The target is a globin-sensor domain-containing protein from Bacillaceae.

Target sequence: MSNTLEQEKIGELVDRFYSKLIKDSYYSAMFAERGVDIELLKSRQRSFISRLVTDDSPADDEKNVKQVNERHPFQTTPERAGIWMRTMEETINEMEIEDSIKLNLVEKIRKLMNHLINK

Starting binder: PPENLLDAFQEYEENNGLMTFEEAFDVAYDFLKERRDAGDDEFDFFGIDDDDDEKFIDLLYFVVGIVLALMRQ

Co-folded model of the target and the binder:
Amino acid sequence: MSNTLEQEKIGELVDRFYSKLIKDSYYSAMFAERGVDIELLKSRQRSFISRLVTDDSPADDEKNVKQVNERHPFQTTPERAGIWMRTMEETINEMEIEDSIKLNLVEKIRKLMNHLINK
Amino acid sequence: PPENLLDAFQEYEENNGLMTFEEAFDVAYDFLKERRDAGDDEFDFFGIDDDDDEKFIDLLYFVVGIVLALMRQ
């Protein structure tokens, strides 16, 4: 399957993810209160995820070996991080794209989440 | 000093009150820029070391969107 087909699905992924997320009024209220331009946020995130998908580098390349000694995320993971990550995984798994692309994307996002919330 | 971006956002709100998106973007920029300048390879596969400023901005929007979604009000 070509990367162009997967790029069209990335737009759908971001839209679907935020549709799931804002079903909880906490998120819609938070975006409004904090002055988030949700359409700009989504546009930038489509660009980020699109580049992440087109980058053929595996999530577990040689640079990731240095992360083996990081702390386990479950000890420092906020409850909302779990909810966010599961929502993203569910959305990715719903996409009609290659399983190898799904797995690589999920792994990259999980590593990013770990760096954002763990020591 | 905060060890991750969530801690940086929480510390900011502890000291300054509710963080707007613009403030969150600035905090995240400083945090990730410091990691990039230090040669931190934990973010390399996200494009942080690219000399394309648009890729860095895209990363910032992604990480700010995540971490703000994790904040409790």
């Amino acid at each position: 399957m070509s990367n162009t087909l997967e790029q069209e699905k990335i737009g759908e992924l971001v839209d679907r993810f935020y549709s799931k997320l804002i079903k909880d009024s906490y998120y819609s209220a938070m975006f409004a209160e904090r002055g988030v331009d949700i359409e700009l946020l989504k546009s930038r995130q489509r660009s980020f995820i699109s580049r992440l998908v087109t980058d053929d580098s595996p999530a577990d390349d040689e640079k990731n070996v240095k992360q083996v000694n990081e702390r386990h995320p479950f000890q420092t993971t906020p409850e909302r991080a779990g909810i966010w990550m599961r929502t993203m995984e569910e959305t990715i798994n719903e996409m009609e794209i290659e399983d190898s692309i799904k797995l690589n994307l999920v792994e990259k996002i999980r590593k990013l989440m770990n760096h954002l919330i763990n020591k | 000093p905060p060890e991750n971006l969530l801690d940086a956002f929480q510390e900011y709100e502890e000291n300054n009150g509710l963080m707007t998106f613009e403030e969150a973007f600035d905090v995240a920029y400083d945090f990730l820029k410091e990691r990039r300048d230090a040669g931190d390879d934990e973010f390399d596969f996200f494009g942080i070391d690219d000399d394309d400023d648009e890729k860095f901005i895209d990363l910032l929007y992604f990480v700010v969107g995540i971490v703000l979604a994790l904040m409790r009000q």

Every structure and binding effect we discuss is computed, not measured.

## Design 1: position 6

After L6M, in the binder's first helix, the modelled interface is plausibly less stable. Leu6 makes a backbone hydrogen bond with the target's Leu116 and rests against its Ile117, while methionine keeps no steady contact. Branched leucine probably holds this spot better than a more flexible chain. We keep the starting design.

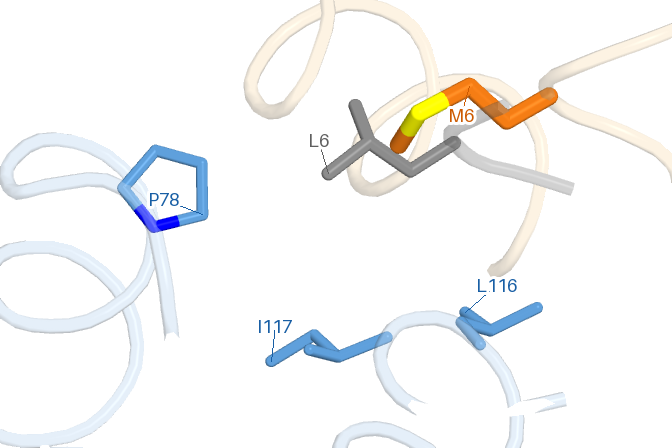
L6M beside the target's Pro78, Leu116 and Ile117, with the old side chain gray, the new one orange and target residues blue. Here and below, any dashes link polar atoms that lie close in one sampled model; the text counts only contacts that most of the models share.

## Design 2: positions 45, 51 and 57

Introducing F45E, D51E and I57E increases the predicted affinity. In a binder loop, Phe45 lies against the target's Lys108 and Lys111; glutamate gives up the first and forms a salt bridge with the second. On helix 3, Ile57 only grazes the target's Arg44, while Glu57 pairs with its charge. Loop position 51 makes no steady contact either way.

Acids facing basic residues are a likely explanation, though we cannot divide the credit. All three replacements enter the running best.

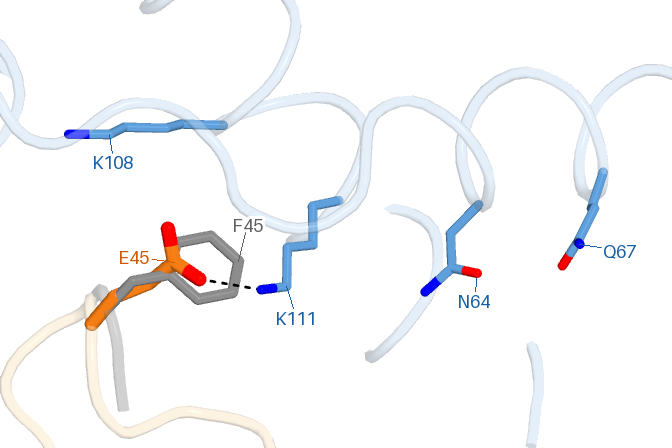
F45E with the target's Lys108 and Lys111.

## Design 3: position 55

The K55D variant looks, in prediction, like neither a better nor a worse binder than the running best. On helix 3, Lys55 leans against the target's Arg51, and aspartate adds a salt bridge and a backbone hydrogen bond to it. Meanwhile, the binder's Glu42 loses its bridge to the target's Lys119. An attractive new charge pair need not bring a net gain, and Lys55 stays.

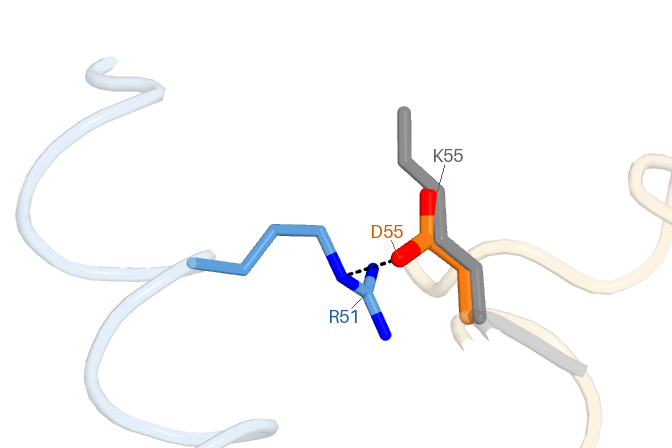
K55D beside the target's Arg51.

## Design 4: positions 21, 43 and 69

Introduced together, F21L, F43L and A69Y give a predicted affinity that is badly compromised. On helix 2, Leu21 keeps phenylalanine's contact with the target's Val36 but loses the backbone hydrogen bond with its Arg34. In the loop, Leu43 no longer reaches the target's Leu112.

On helix 3, Tyr69 extends alanine's contact with the target's Tyr27 to Trp84 and Arg80, hydrogen-bonding to the latter. Elsewhere, the binder's Leu6 and Glu42 lose backbone hydrogen bonds. The losses may outweigh the additions, and we keep none of these replacements.

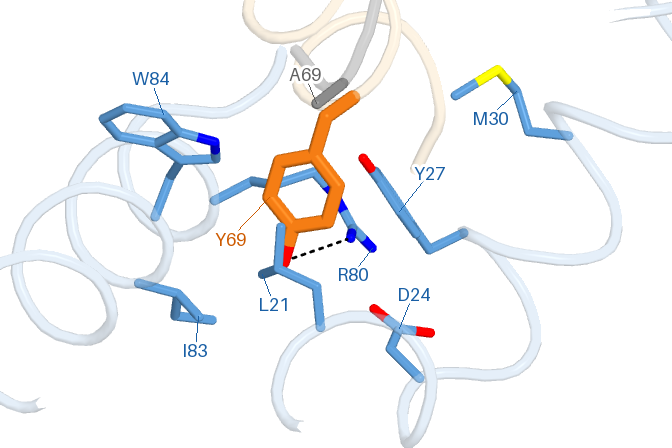
A69Y among the target's Tyr27, Arg80 and Trp84.

## Design 5: position 3

The computed affinity of the E3T variant, set against the running best, comes out about even. Glu3, in the binder's opening loop, lies against the target's Lys119, which the shorter threonine only brushes. That contact seems to contribute little. Glu3 stays.

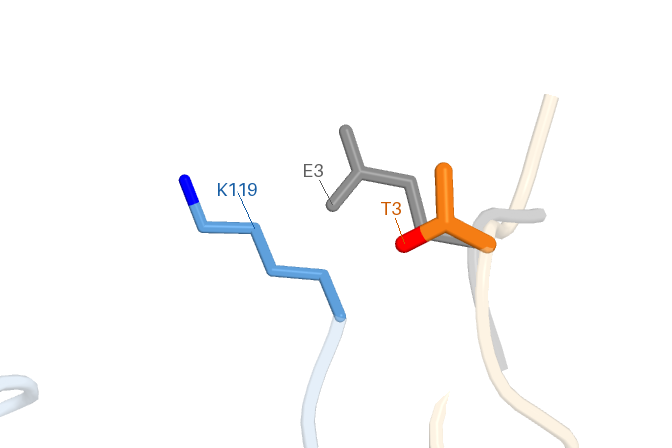
E3T near the target's Lys119.

## Design 6: positions 46, 57 and 70

So here's the deal with F46L, E57T and L70V: the variant is predicted to bind about the same. Loop residue Phe46 touches the target's Phe48, Leu52, Lys108 and Leu112; leucine retains only Leu112. On helix 3, Thr57 gives up the salt bridge to the target's Arg44, and Val70 exchanges the target's Met113 for Trp84. An even result can conceal opposing effects. The running best stands.

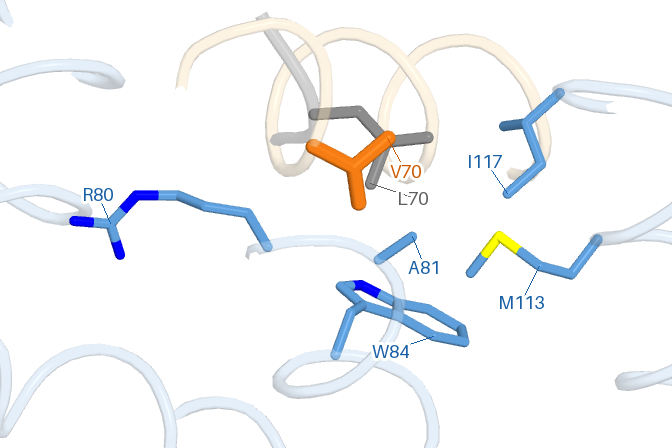
L70V with the target's Arg80, Ala81, Trp84 and Met113.

## Design 7: positions 19, 42 and 45

After M19D, E42H and E45W, all in binder loops, the modelled interface is plausibly far less stable. Asp19 loses methionine's backbone hydrogen bond to the target's Arg34. His42 still touches the target's His115, but without glutamate's backbone bond to it or the salt bridge to Lys119. Trp45 lies along the target's Lys108 and Lys111, with no charge to pair.

The binder's Glu13 also loses its bridge to Arg34. Shedding so many polar links probably explains the drop, and we discard the set.

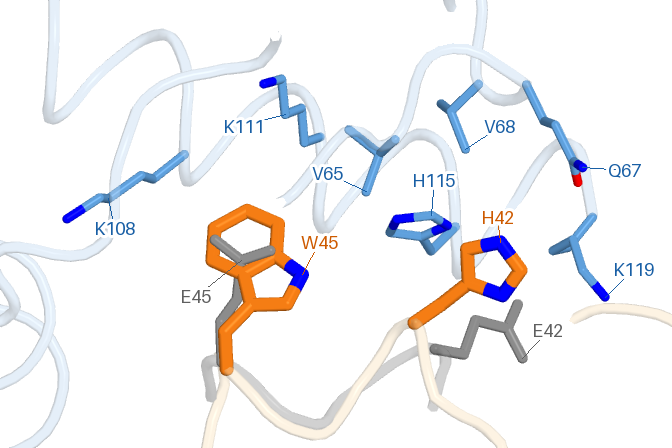
E45W and E42H with the target's Lys108, Lys111, His115 and Lys119.

## Design 8: positions 46, 61 and 62

Introducing F46V, Y61F and F62Q sharply decreases the predicted affinity. Loop residue Val46 reaches only the target's Leu112 and His115. On helix 3, Phe61 preserves tyrosine's contacts with the target's Leu40, Leu41 and Arg44. Next door, Gln62 hydrogen-bonds to the target's Gln45 but abandons Ile49 and Leu112, and the whole pose shifts.

Taking two aromatic rings off a hydrophobic surface is the likely cost, though neither change is isolated. Nothing carries forward.

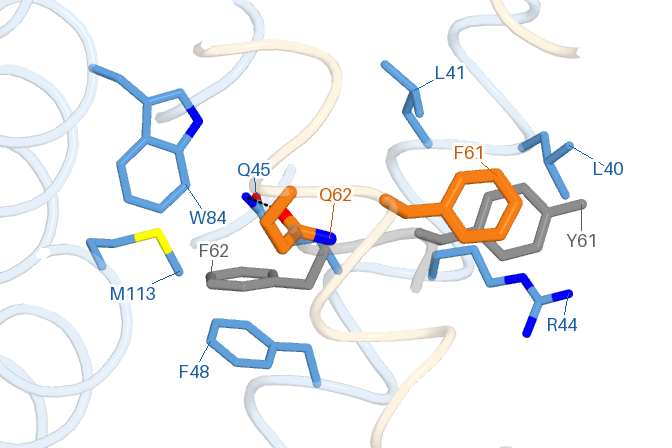
F62Q and Y61F with the target's Leu40, Leu41, Arg44, Gln45 and Phe48.

## Design 9: position 70

With L70V alone, the variant looks in prediction like a better binder than the running best. Near the end of helix 3, valine keeps leucine's contacts with the target's Arg80 and Ala81 and trades Met113 for Trp84. The compact side chain may sit more comfortably beside that ring.

This suggests that F46L and E57T together cancelled the benefit in design 6. Val70 joins the running best.

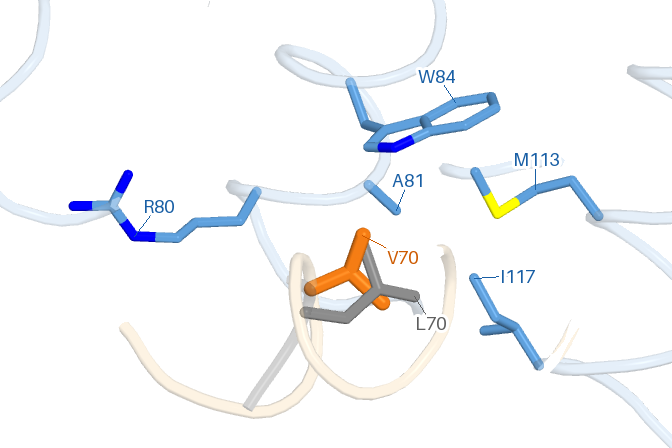
L70V beside the target's Arg80, Ala81, Trp84 and Met113.

## Design 10: position 42

Introduced into the binder's loop, E42R gives a predicted affinity that is roughly conserved. Arginine stays against the target's His115 but loses the backbone hydrogen bond there and the salt bridge to Lys119. The binder's Asp7 now pairs with that lysine, perhaps compensating. We keep Glu42, though it seems replaceable.

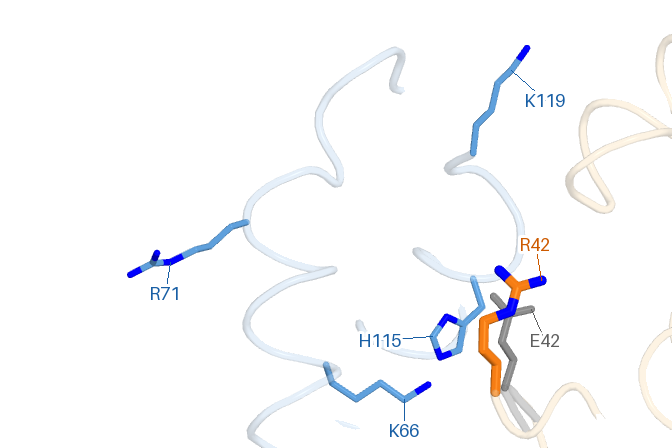
E42R near the target's His115 and Lys119.

## Design 11: positions 3, 42 and 68

The computed affinity of the variant with E3W, E42M and L68F comes out behind the running best. In the loops, Trp3 finds the target's His72, while Met42 touches its His115 but loses glutamate's polar links. On helix 3, Phe68 adds the target's Met30 and Val36 to leucine's contact with Arg34.

However, the binder's Phe43 comes away from the target's Leu112 and His115. The new bulk may disturb existing packing, and we drop all three.

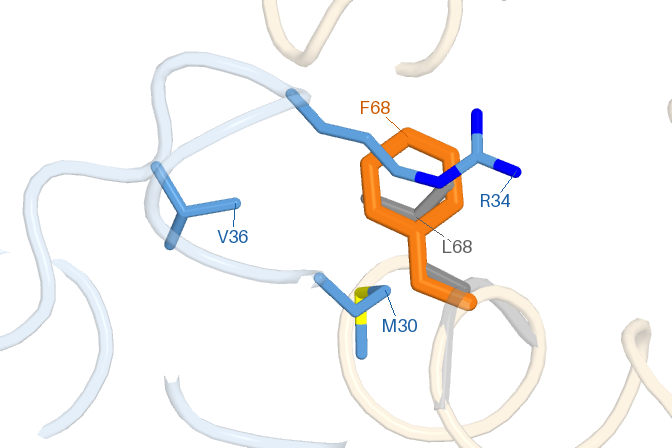
L68F with the target's Met30, Arg34 and Val36.

## Design 12: positions 4, 13 and 61

So here's the deal with N4E, E13R and Y61R: the variant is predicted to bind far worse. It has no reliable placement on the target, so we reason from the old contacts. Loop residue Asn4 hydrogen-bonds to the backbone of the target's Ile117. Glu13, on helix 1, pairs with the target's Arg34, and Tyr61, on helix 3, lies against its Leu40, Leu41 and Arg44. Both new arginines would face positive charges, making repulsion plausible. The running best stands.

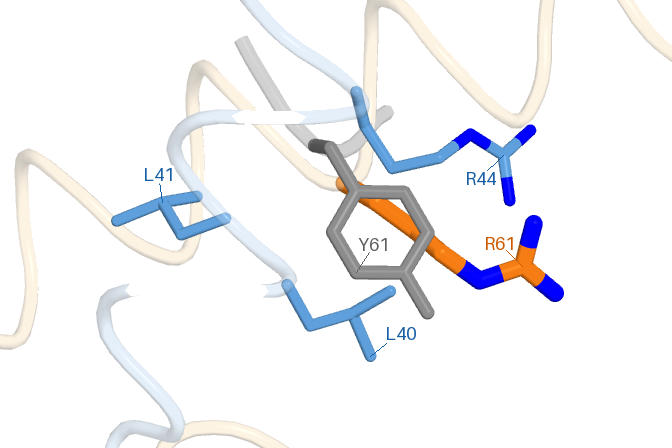
Y61R laid onto the earlier design's pose, beside the target's Leu40, Leu41 and Arg44.

## Design 13: position 32

After L32Y, on helix 2, the modelled interface is plausibly much less stable. Leu32 has no steady target contact, and tyrosine merely skims the target's Leu116. Yet the binder's Asn4 loses its hold on the target's Leu116 and Ile117. The effect is probably indirect, with the larger ring upsetting the binder's own packing. Leu32 stays.

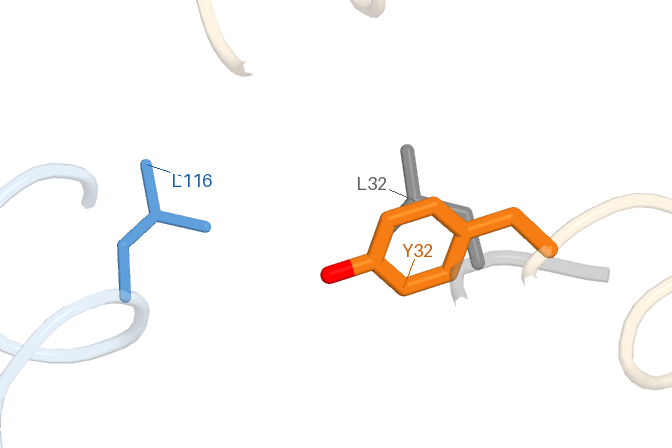
L32Y near the target's Leu116.

## Design 14: position 71

Introducing M71A, just past helix 3, decreases the predicted affinity. Both side chains only graze the target's Arg34. Elsewhere, the binder's Leu18 loses contact with that arginine, while its Arg72 gains a backbone hydrogen bond to the target's Tyr26. These contacts offer no clear explanation. We keep Met71.

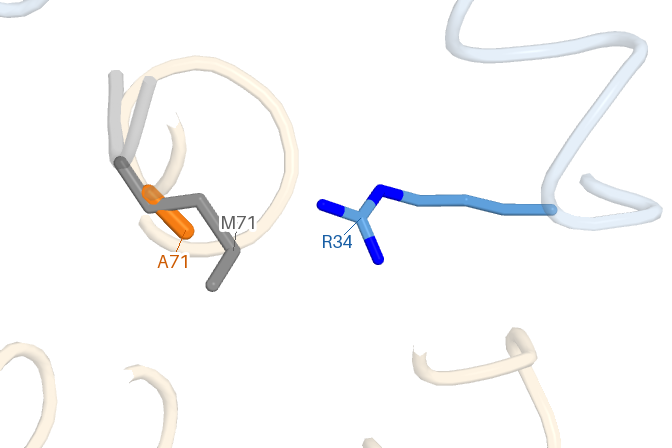
M71A near the target's Arg34.

## Design 15: positions 20, 62 and 65

The variant with T20E, F62M and G65H looks, in prediction, like a worse binder than the running best. Loop residue Glu20 meets the target's Arg34 more fully than threonine does. On helix 3, His65 reaches where glycine cannot, hydrogen-bonding to the target's Tyr18 and Trp84.

But Met62 loses phenylalanine's contacts with the target's Ile49, Ile109 and Leu112, and the binder's Asn4 lets go of the target's Ile117. As in design 8, thinner hydrophobic coverage may be responsible. We take none forward.

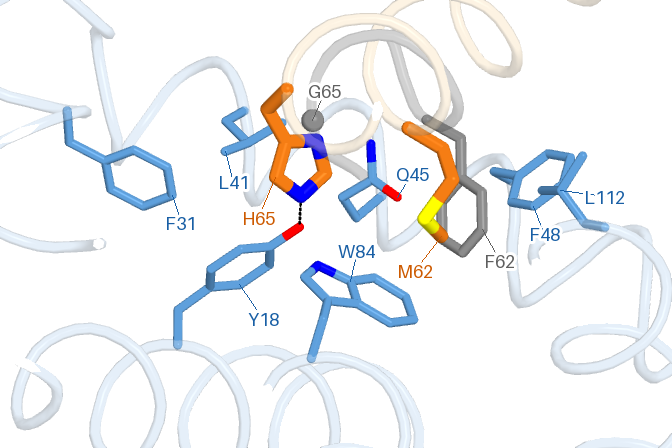
F62M and G65H with the target's Tyr18, Gln45, Phe48, Trp84 and Leu112.

## Design 16: positions 5, 19 and 42

Introduced together, L5F, M19S and E42N give a predicted affinity that is severely compromised. On helix 1, Phe5 keeps leucine's contacts with the target's Leu116. In the loops, Ser19 adds a hydrogen bond to the target's Arg34, and Asn42 loses the bridge to its Lys119.

That bridge was dispensable in design 10, so the local changes hardly explain such a drop. It may matter more that the binder's Val63 and Val67 lose the target's Leu112 and Leu116, respectively. We discard the set.

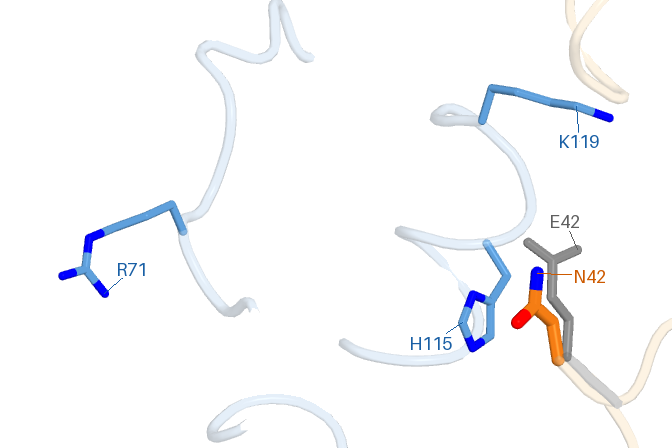
E42N near the target's His115 and Lys119.

## What this target wants

The best overall is design 9, which carries F45E, D51E, I57E and L70V and is predicted to bind better than the start, with a confidently modelled interface.

Final binder: PPENLLDAFQEYEENNGLMTFEEAFDVAYDFLKERRDAGDDEFDEFGIDDEDDEKFEDLLYFVVGIVLAVMRQ

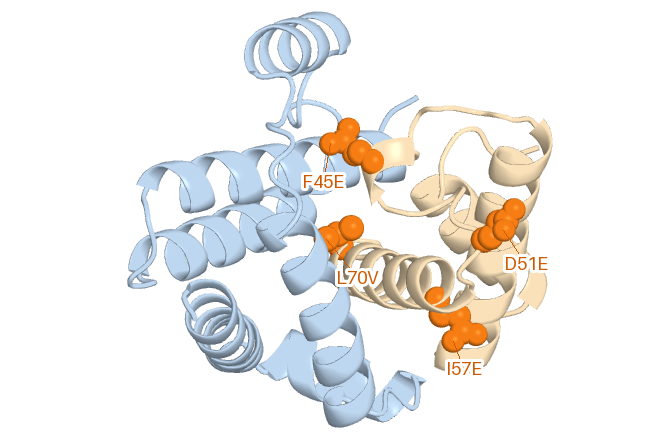
The final complex, with the target pale blue, the binder pale orange and side chains that differ from the start as orange spheres.

The predictions favor a hydrophobic center. The binder's Phe43, Phe46, Phe62, Val63, Ile66 and Val67 cover the target's surface around Phe48, Trp84, Leu112 and Leu116, with Tyr61 against its Leu40 and Leu41. Aromatic rings seem worth keeping, although they were only replaced in combinations. At binder position 70, compact valine is preferred to leucine.

Around that center, the predictions favor acids facing the target's bases: Glu13 to Arg34, Glu45 to Lys111, Glu57 to Arg44, and Asp58 to Arg44 and Arg51. They also favor preserving the hydrogen bonds from binder residues 4 to 6 to the target's Leu116 and Ile117, and from residues 19 and 21 to its Arg34.

Binder positions 3, 42 and 55 each tolerate a replacement. The models argue against methionine at 6, tyrosine at 32 and alanine at 71, and more tentatively against arginines at 13 and 61. Above all, they suggest we avoid buying a new contact at the cost of established packing.